# Swapping side chains in an antibody Fv against a CENP-V/GFA domain

The starting design is an antibody Fv that sits against a CENP-V/GFA domain-containing protein from Dikarya, possibly a single domain of it.

Target: MPNYEGKCVCGNLRYTVSLSTLDQARTSLCHCHSCRRVFGTNFGLTTKVPIDGFEYSHGKPKLFKQGNGVTREFCDTCGVFICEYGEQAADKFRYIMWGTFDEPEKFPAKGEFFCKYRTGWMPEVPGLFQKNEIKE

Starting design: VH: EVQLVESGGGLVQPGGSLRLSCAASGFTFKRATMNWVRQAPGKGLEWVGQILRKRNDYTTHYAESVKGRFTISRDDSKNSLYLQMNSLKTEDTAVYYCARGLGIGDVMSYWGQGTTVTVSS VL: DIVMTQTPLSLSVTPGQPASISCKSSQSLEIFKWDYGLNWVLQKPGQSPQRLIYEVSYRVSGVPDRFSGSGSGTDFTLKISRVEAEDVGVYYCMQSLSGPTFGQGTKLEIK

Structure prediction before any mutation:
């Protein structure tokens, strides 16, 4: 089974992802205001992977749990945000910060959410599954 | 290249027992969650149960309609999945499929051709 | 068990015309954010079932783009923009949030 690797900036926190096929991973853009704050960028960009293939190969993450039940895992040495998940996803998926992969280009964007909040200076990414808001 | 081949179906009287087998090839069987799904004549698909991989202690789960009567097991050295059916009822009459890839995080699903179980007096 | 309810249970469609199948779950299939554990499975005549759509709206490789899925919460829809003869079969919605369960099936026939 092919492995994909990623790490924080300082290298103290490293992970591997094993996938049967790349279609098991799905990269999504999110334009909601919460994602802008969490990521410190124009939009959130995560790659969802099944938990069964995800492992920290070196180091242990620090956890931060929000009041809304979202858990974020990060390197407590350099502060890099590795992944997040809600309570229902905790035993199912990890939503990995796309830029922490060693080869992030292997995980192209597939979906785009909260498109009604896309900033006016950002062009649309062609070929993505899109929703203006969750309930559509 | 993924192949799942069910066997062991047949005619059995109510209250009887039957053991189904599924031979797997073309994938790493020991790393897959395996499922049994059945389809009664003229009816839709009904999930029967699953057995997880060794990493998850081979944990099993069953539909309420078969819980306590059916037992799923596997032999990773033989790439084989099994369904032991006890206390059979006429409503258990169906084609039984061996399947993988039905769980959360799966994209592709793979199914065998099915084996027919008929429960009648 | 999560109960999946499909409507209609039977469709007869003129080739080239659209088709739409509704699926409702007895509870929310939400996993996280926009991810829901809802799939569509097709069983063509004389064949084993095959998955068409995973995670509400994503087509399995090789599935034509005339198939599309949508929905959230407890309400989901499969649409075929232009039905072709090869689309004949029984369509099932399947939840994968827990032990999988299927809708009753919708038989698609060519009129």
């Amino acid at each position: 089974m092919p492995n994909y690797e990623g790490k924080c900036v300082c290298g103290n926190l490293r992970y591997t992802v094993s996938l049967s096929t790349l279609d098991q991973a799905r990269t999504s853009l999110c334009h909601c205001h919460s994602c802008r704050r969490v990521f410190g960028t124009n939009f959130g960009l995560t790659t969802k992977v099944p938990i069964d293939g995800f492992e920290y190969s070196h180091g242990k993450p620090k956890l931060f749990k929000q009041g809304n039940g979202v858990t974020r895992e990060f390197c407590d040495t350099c502060g890099v945000f590795i992944c997040e998940y809600g309570e229902q996803a905790a035993d199912k998926f990890r939503y990995i910060m796309w830029g922490t992969f060693d080869e992030p280009e292997k995980f192209p964007a597939k979906g785009e959410f909260f498109c009604k909040y896309r900033t006016g200076w950002m062009p649309e990414v062609p070929g993505l599954f899109q929703k203006n808001e969750i309930k559509e | 290249e993924v192949q799942l081949v069910e066997s062991g179906g047949g005619l059995v009287q109510p209250g009887g027992s039957l053991r189904l087998s599924c031979a797997a090839s073309g994938f790493t069987f020991k790393r897959a969650t395996m499922n049994w799904v059945r389809q009664a004549p003229g009816k839709g698909l009904e999930w029967v149960g699953q057995i997880l991989r060794k990493r998850n202690d081979y944990t099993t789960h069953y539909a309420e309609s078969v819980k306590g009567r059916f037992t799923i097991s596997r032999d990773d050295s033989k790439n084989s999945l099994y369904l032991q059916m006890n206390s059979l009822k006429t409503e258990d009459t169906a084609v039984y499929y061996c399947a993988r890839g039905l769980g959360i995080g799966d994209v592709m699903s793979y199914w065998g051709q099915g084996t027919t179980v008929t429960v009648s007096s | 068990d999560i109960v999946m309810t499909q409507t209609p249970l039977s469709l007869s469609v003129t080739p080239g015309q659209p088709a739409s199948i509704s699926c409702k779950s007895s509870q929310s299939l939400e996993i996280f954010k926009w991810d829901y554990g809802l799939n569509w499975v097709l069983q063509k005549p004389g064949q084993s079932p095959q998955r068409l759509i995973y995670e509400v709206s994503y087509r399995v490789s090789g599935v034509p783009d005339r198939f599309s899925g949508s929905g959230s919460g407890t309400d989901f829809t499969l649409k075929i923009s232009r039905v072709e003869a090869e689309d004949v079969g029984v369509y099932y919605c399947m939840q994968s949030l827990s032990g999988p369960t299927f809708g009753q099936g919708t038989k698609l026939e060519i009129k």

Every structure and binding change here is a computational prediction, not an observation. Residues are numbered sequentially along each chain.

CDR-L1, from light I31 to Y36, lies across the target's strands and neighbouring residues, while CDR-L2 meets target R26, K48 and F129. Heavy R53 and R55 form salt bridges with target D52 and E55 respectively, and heavy I104 rests on target K92 and F93. Each candidate is built on, and compared with, the best design so far, called the reference.

## 1. Light W34V + D35I

In CDR-L1, light W34 lies against target S28, C30 and F113. Light D35 forms a salt bridge with target K48 and a hydrogen bond with target Y95.

The predicted call is that these swaps greatly reduce binding, so the reference stands. The candidate has no reliable pose. Losing either the broad aromatic ring or the charge pairing could be responsible.

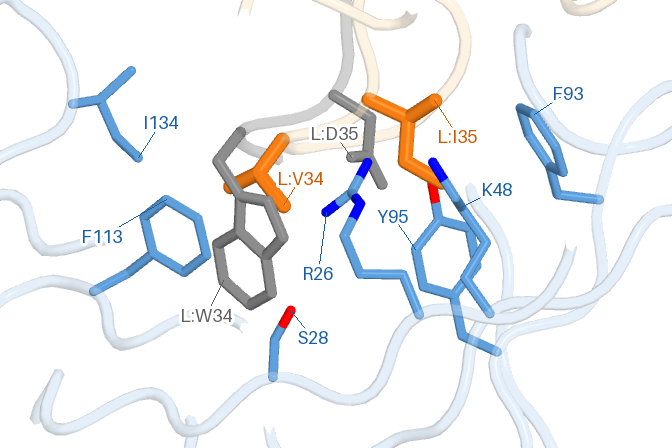
Light W34V + D35I laid onto the earlier pose, with old side chains in gray, new ones in orange, and target residues including S28, K48, Y95 and F113 in blue. These views use one predicted model apiece and draw its polar contacts as dashes; the text goes by what most predictions agree on, which may be fewer bonds.

## 2. Light F32Y

Light F32, also in CDR-L1, nestles among target V70, E84, Y85, G86 and Y95.

Here is the call: predicted binding is about flat, and the reference keeps phenylalanine. Tyrosine retains most of the packing and hydrogen-bonds to target E84, but loses target V70. The gain and loss may cancel.

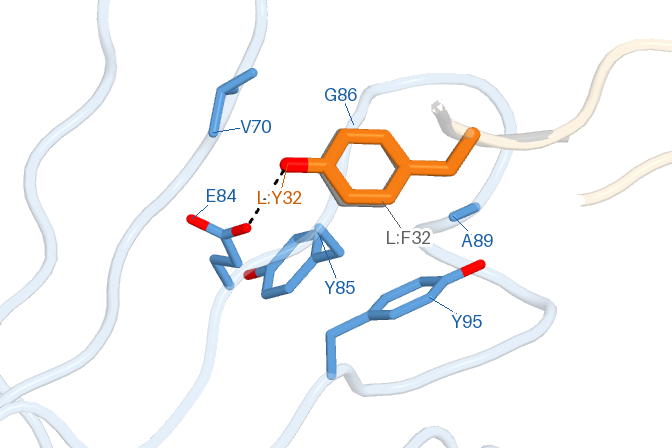
Light F32Y among target V70, E84, Y85, G86 and Y95.

## 3. Heavy R31P + light D35S

Heavy R31 in CDR-H1 leans on target M1, and light D35 engages target K48 and Y95.

The takeaway is that modelled binding deteriorates sharply, and neither swap is kept. No dependable pose emerges. Serine cannot replace the salt bridge and proline may distort its loop, but the effects cannot be separated.

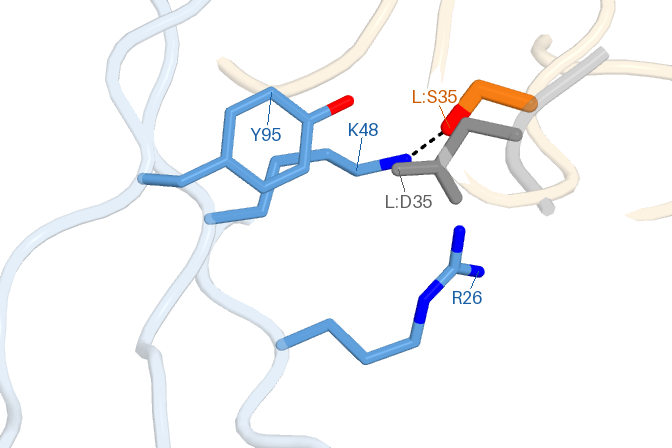
Light D35S beside target R26, K48 and Y95.

## 4. Heavy L52R

Heavy L52 in CDR-H2 has no consistent contact with the target.

This candidate is predicted to be a better binder than the reference, and replaces it. The arginine only grazes target D91. Positive charge near an acidic residue may help, though so faint a contact does not fully explain the gain.

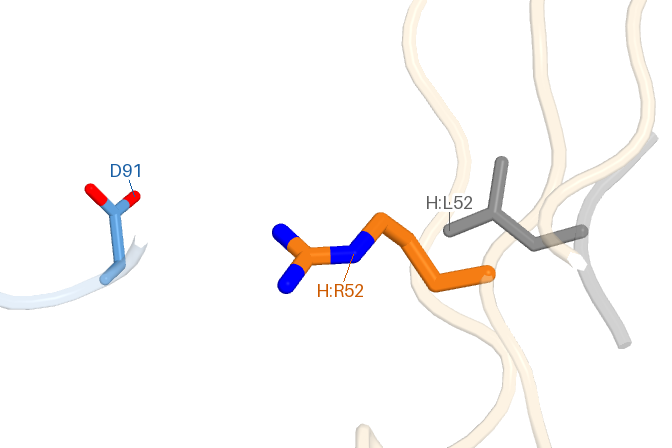
Heavy L52R near target D91.

## 5. Heavy D106Y + light Y58N

Heavy D106 in CDR-H3 brushes target Q24. Light Y58 in CDR-L2 rests against target R26 and hydrogen-bonds to it.

Computed binding improves after these swaps, and both enter the reference. Light N58 keeps a hydrogen bond to target R26, while heavy Y106 finds no steady partner. Light I31 and W34 lose their packing against target K92 and I134, respectively. These contacts leave the improvement unexplained.

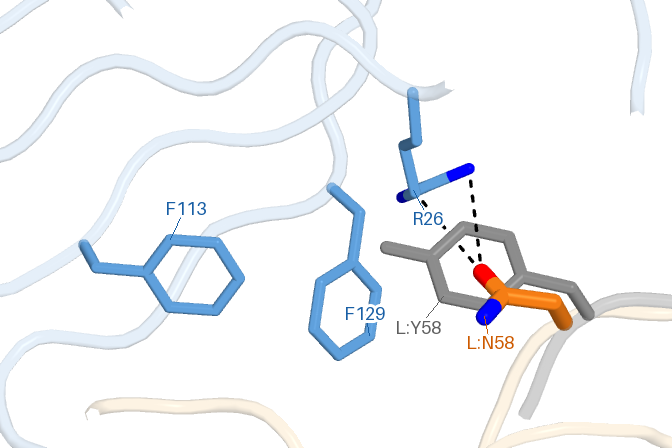
Light Y58N with target R26, F113 and F129.

## 6. Light Y36R + E55H

Light Y36 in CDR-L1 sits against target I134, and light E55 in CDR-L2 forms a salt bridge with target K48.

The candidate's expected affinity is far lower than that of the reference, which stays. The pose shifts, and light R36 hardly reaches target I134. Light H55 hydrogen-bonds to target K48 and contacts target F93. Giving up the salt bridge, the aromatic packing or both probably accounts for the drop.

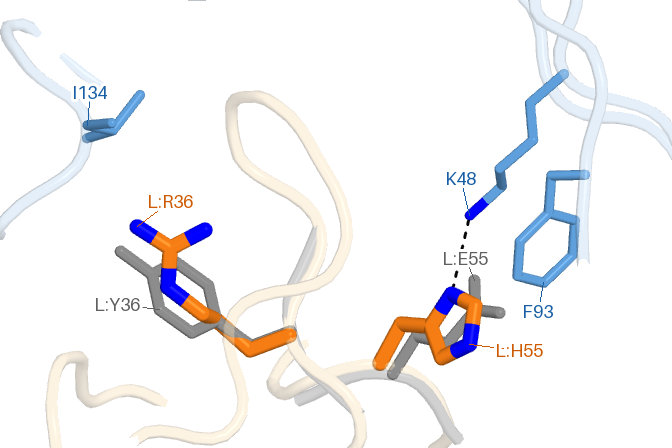
Light Y36R + E55H with target K48, F93 and I134.

## 7. Heavy N56S + light F32L

Heavy N56 in CDR-H2 lightly touches target D52. Light F32 covers the patch around target V70, Y85 and Y95.

The prediction is that this pair strongly reduces binding, so it is dropped. The pose is too uncertain to read. Leucine is hydrophobic but may fit poorly where a flat ring lay, although the heavy swap could also contribute.

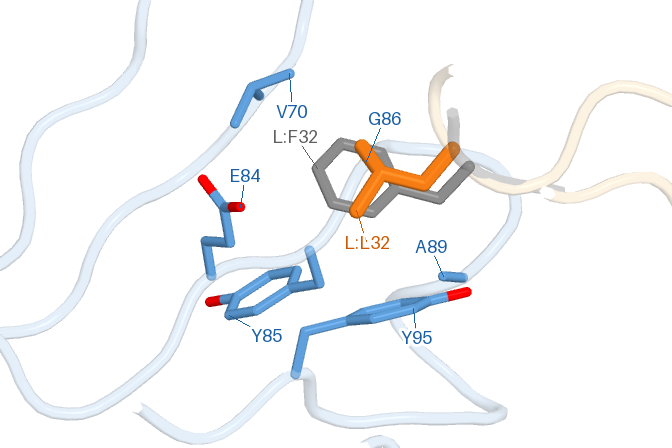
Light F32L beside target V70, E84, Y85 and Y95.

## 8. Heavy R55Q + light I31V

Heavy R55 in CDR-H2 forms a salt bridge with target E55 and hydrogen-bonds to the backbone of target D52. Light I31 in CDR-L1 contacts target A89 and F93.

The call here is that predicted binding is down, leaving the reference unchanged. Light V31 keeps the same partners, but heavy Q55 only skims target D52 and E55. The lost arginine interactions are the likelier cause, despite a new salt bridge from heavy R52 to target D52.

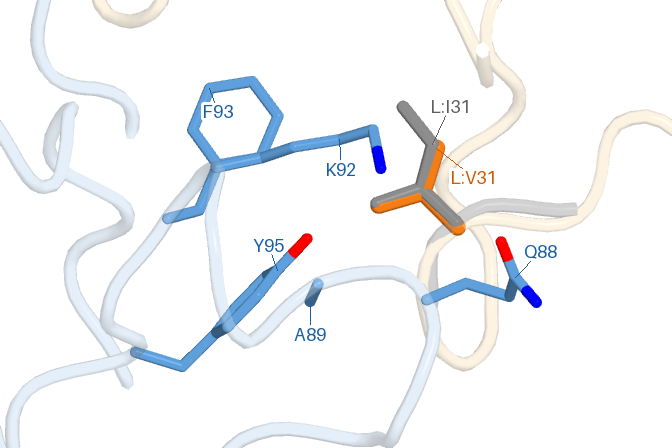
Light I31V near target Q88, A89, K92 and F93.

## 9. Light D35Y + S96M

Light D35 bonds with target K48 and Y95, while light S96 in CDR-L3 just reaches target K92.

The takeaway is a steep deterioration in computed binding, and the swaps are discarded. The candidate cannot be placed reliably. A bulky neutral ring plausibly suits the target lysine less than a compact carboxylate does, though methionine may share the blame.

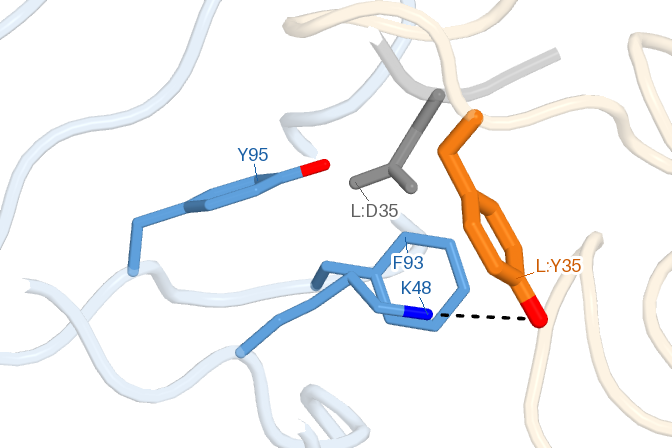
Light D35Y with target K48, F93 and Y95.

## 10. Heavy R53H + light F32A

Heavy R53 in CDR-H2 lies against target D52 in a salt bridge. Light F32 spans target V70, E84, Y85, G86 and Y95.

This candidate is modelled as a far worse binder than the reference and is set aside. It gives no trustworthy pose. Alanine removes the ring and histidine is mostly neutral, so both packing and charge pairing may suffer.

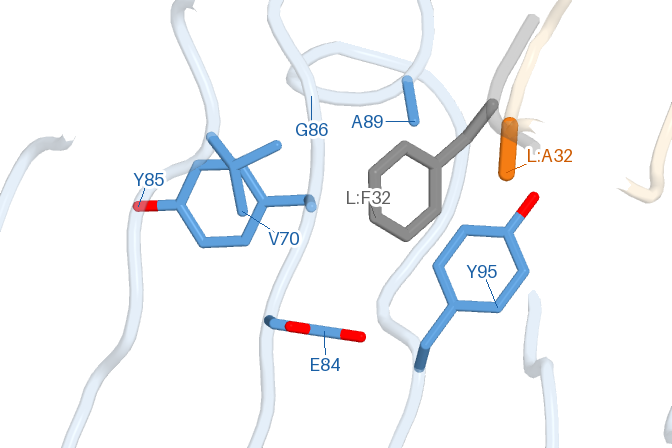
Light F32A facing target V70, E84, Y85 and Y95.

## 11. Light F32M + N58I

Light F32 occupies the same patch, and light N58 hydrogen-bonds to target R26.

Predicted binding deteriorates greatly after these swaps, so the reference holds. Light M32 contacts target E84, Y85 and Y95 but misses V70 and G86. Light I58 touches target R26 without a hydrogen bond, and light K33 loses its salt bridge to target E84. New heavy-chain contacts with target M1, S18 and G53 apparently cannot compensate.

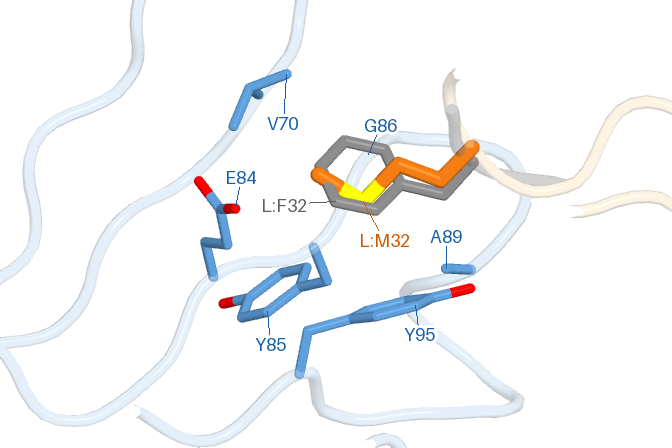
Light F32M among target V70, E84, Y85, G86 and Y95.

## 12. Light F32N

A small polar amide replaces the ring that contacts target V70, E84, Y85, G86 and Y95.

Expected affinity is much lower than the reference's, and the swap is rejected. Light N32 holds only target Y95, through packing and a hydrogen bond. Light K33 leaves target E84 for target C32 and F114, light W34 gains target Y95, and light L97 loses target Q88. This lone swap suggests that the ring both covers the patch and keeps its loop positioned.

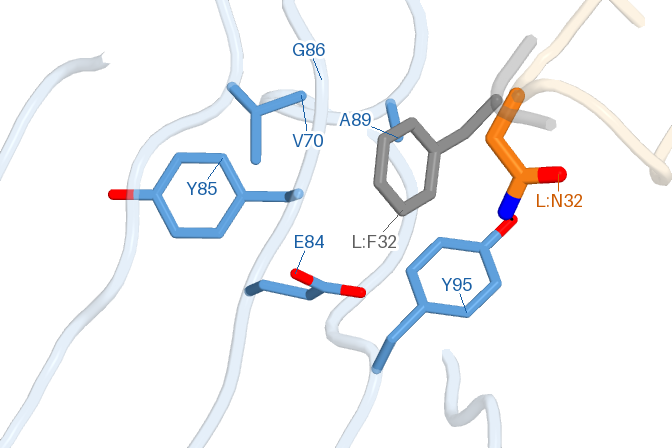
Light F32N with target V70, E84, Y85 and Y95.

## 13. Heavy L102W + I104S

In CDR-H3, heavy L102 grazes target Q24, and heavy I104 now rests on target D91 and K92.

The predicted call is that the pair enhances binding, and it becomes the reference. Heavy W102 lies against target D23 and Q24, and heavy S104 against target K92 and F93. Target D52 gains a hydrogen bond from heavy T33 and a salt bridge from heavy R52, but loses its backbone bond to heavy R55. Heavy R31 bonds to the backbone of target M1. Tryptophan's larger surface may help, as may these rearrangements, but neither swap is tested alone.

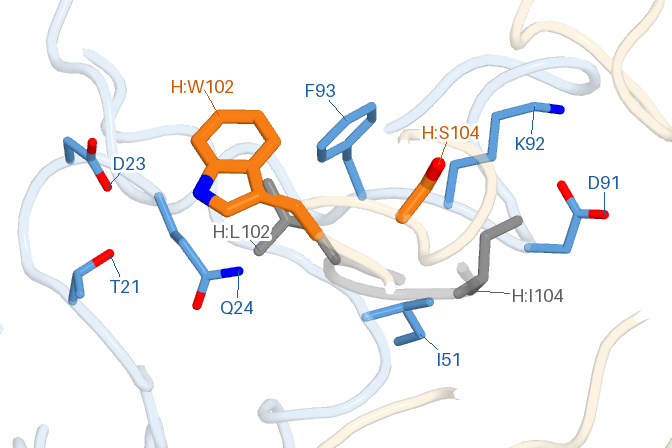
Heavy L102W + I104S with target D23, Q24, D91, K92 and F93.

## 14. Light I31L + L97Y

Light I31 contacts target A89 and F93. Light L97 in CDR-L3 rests on target Q88, and its backbone hydrogen-bonds to target K92.

Here the call is that modelled binding is down, so neither swap is retained. Light Y97 keeps its contacts and adds a hydrogen bond to target Q88, while light L31 trades its former partners for target K92. Leucine's different branching may fit less well, since valine, beta-branched like isoleucine, preserves those partners. Hydrogen bonds also rearrange elsewhere, including at heavy R55, which clouds the cause.

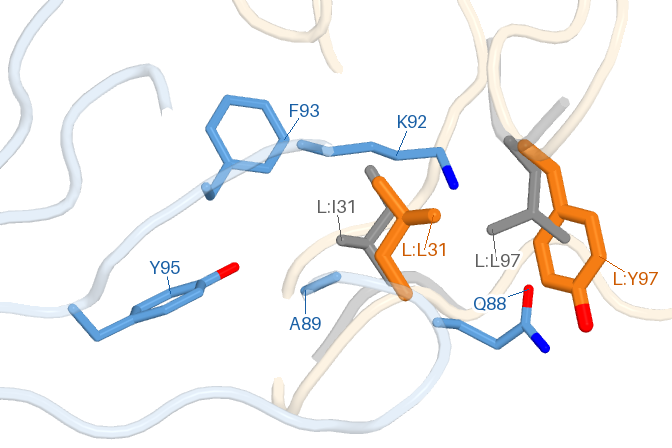
Light I31L + L97Y beside target Q88, A89, K92 and F93.

## What this target wants

The best design is candidate 13, carrying heavy L52R + L102W + I104S + D106Y and light Y58N. It is predicted to bind far better than the starting design, with a confidently modelled interface.

Final design: VH: EVQLVESGGGLVQPGGSLRLSCAASGFTFKRATMNWVRQAPGKGLEWVGQIRRKRNDYTTHYAESVKGRFTISRDDSKNSLYLQMNSLKTEDTAVYYCARGWGSGYVMSYWGQGTTVTVSS VL: DIVMTQTPLSLSVTPGQPASISCKSSQSLEIFKWDYGLNWVLQKPGQSPQRLIYEVSNRVSGVPDRFSGSGSGTDFTLKISRVEAEDVGVYYCMQSLSGPTFGQGTKLEIK

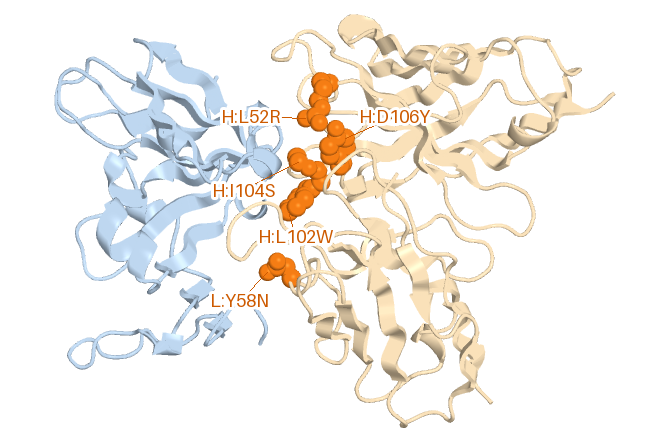
The final complex, with the target in pale blue, the binder in pale orange and side chains that differ from the start as orange spheres.

The predictions favor preserving CDR-L1. Light position 32 suits an aromatic ring, phenylalanine or tyrosine, against target Y85 and Y95. Acidic side chains appear preferred at light 35 and 55, facing target K48, as do a beta-branched residue at light 31 and aromatics at light 34 and 36, although that evidence comes from paired swaps.

On the heavy chain, the predictions favor arginines at 52 and 55, near target D52 and E55, and tryptophan at 102 together with serine at 104. They argue against removing the ring at light 32 or neutralizing the partners of target K48. The computed gains all come from candidates that leave those anchors intact and change at least one heavy position that previously made little contact.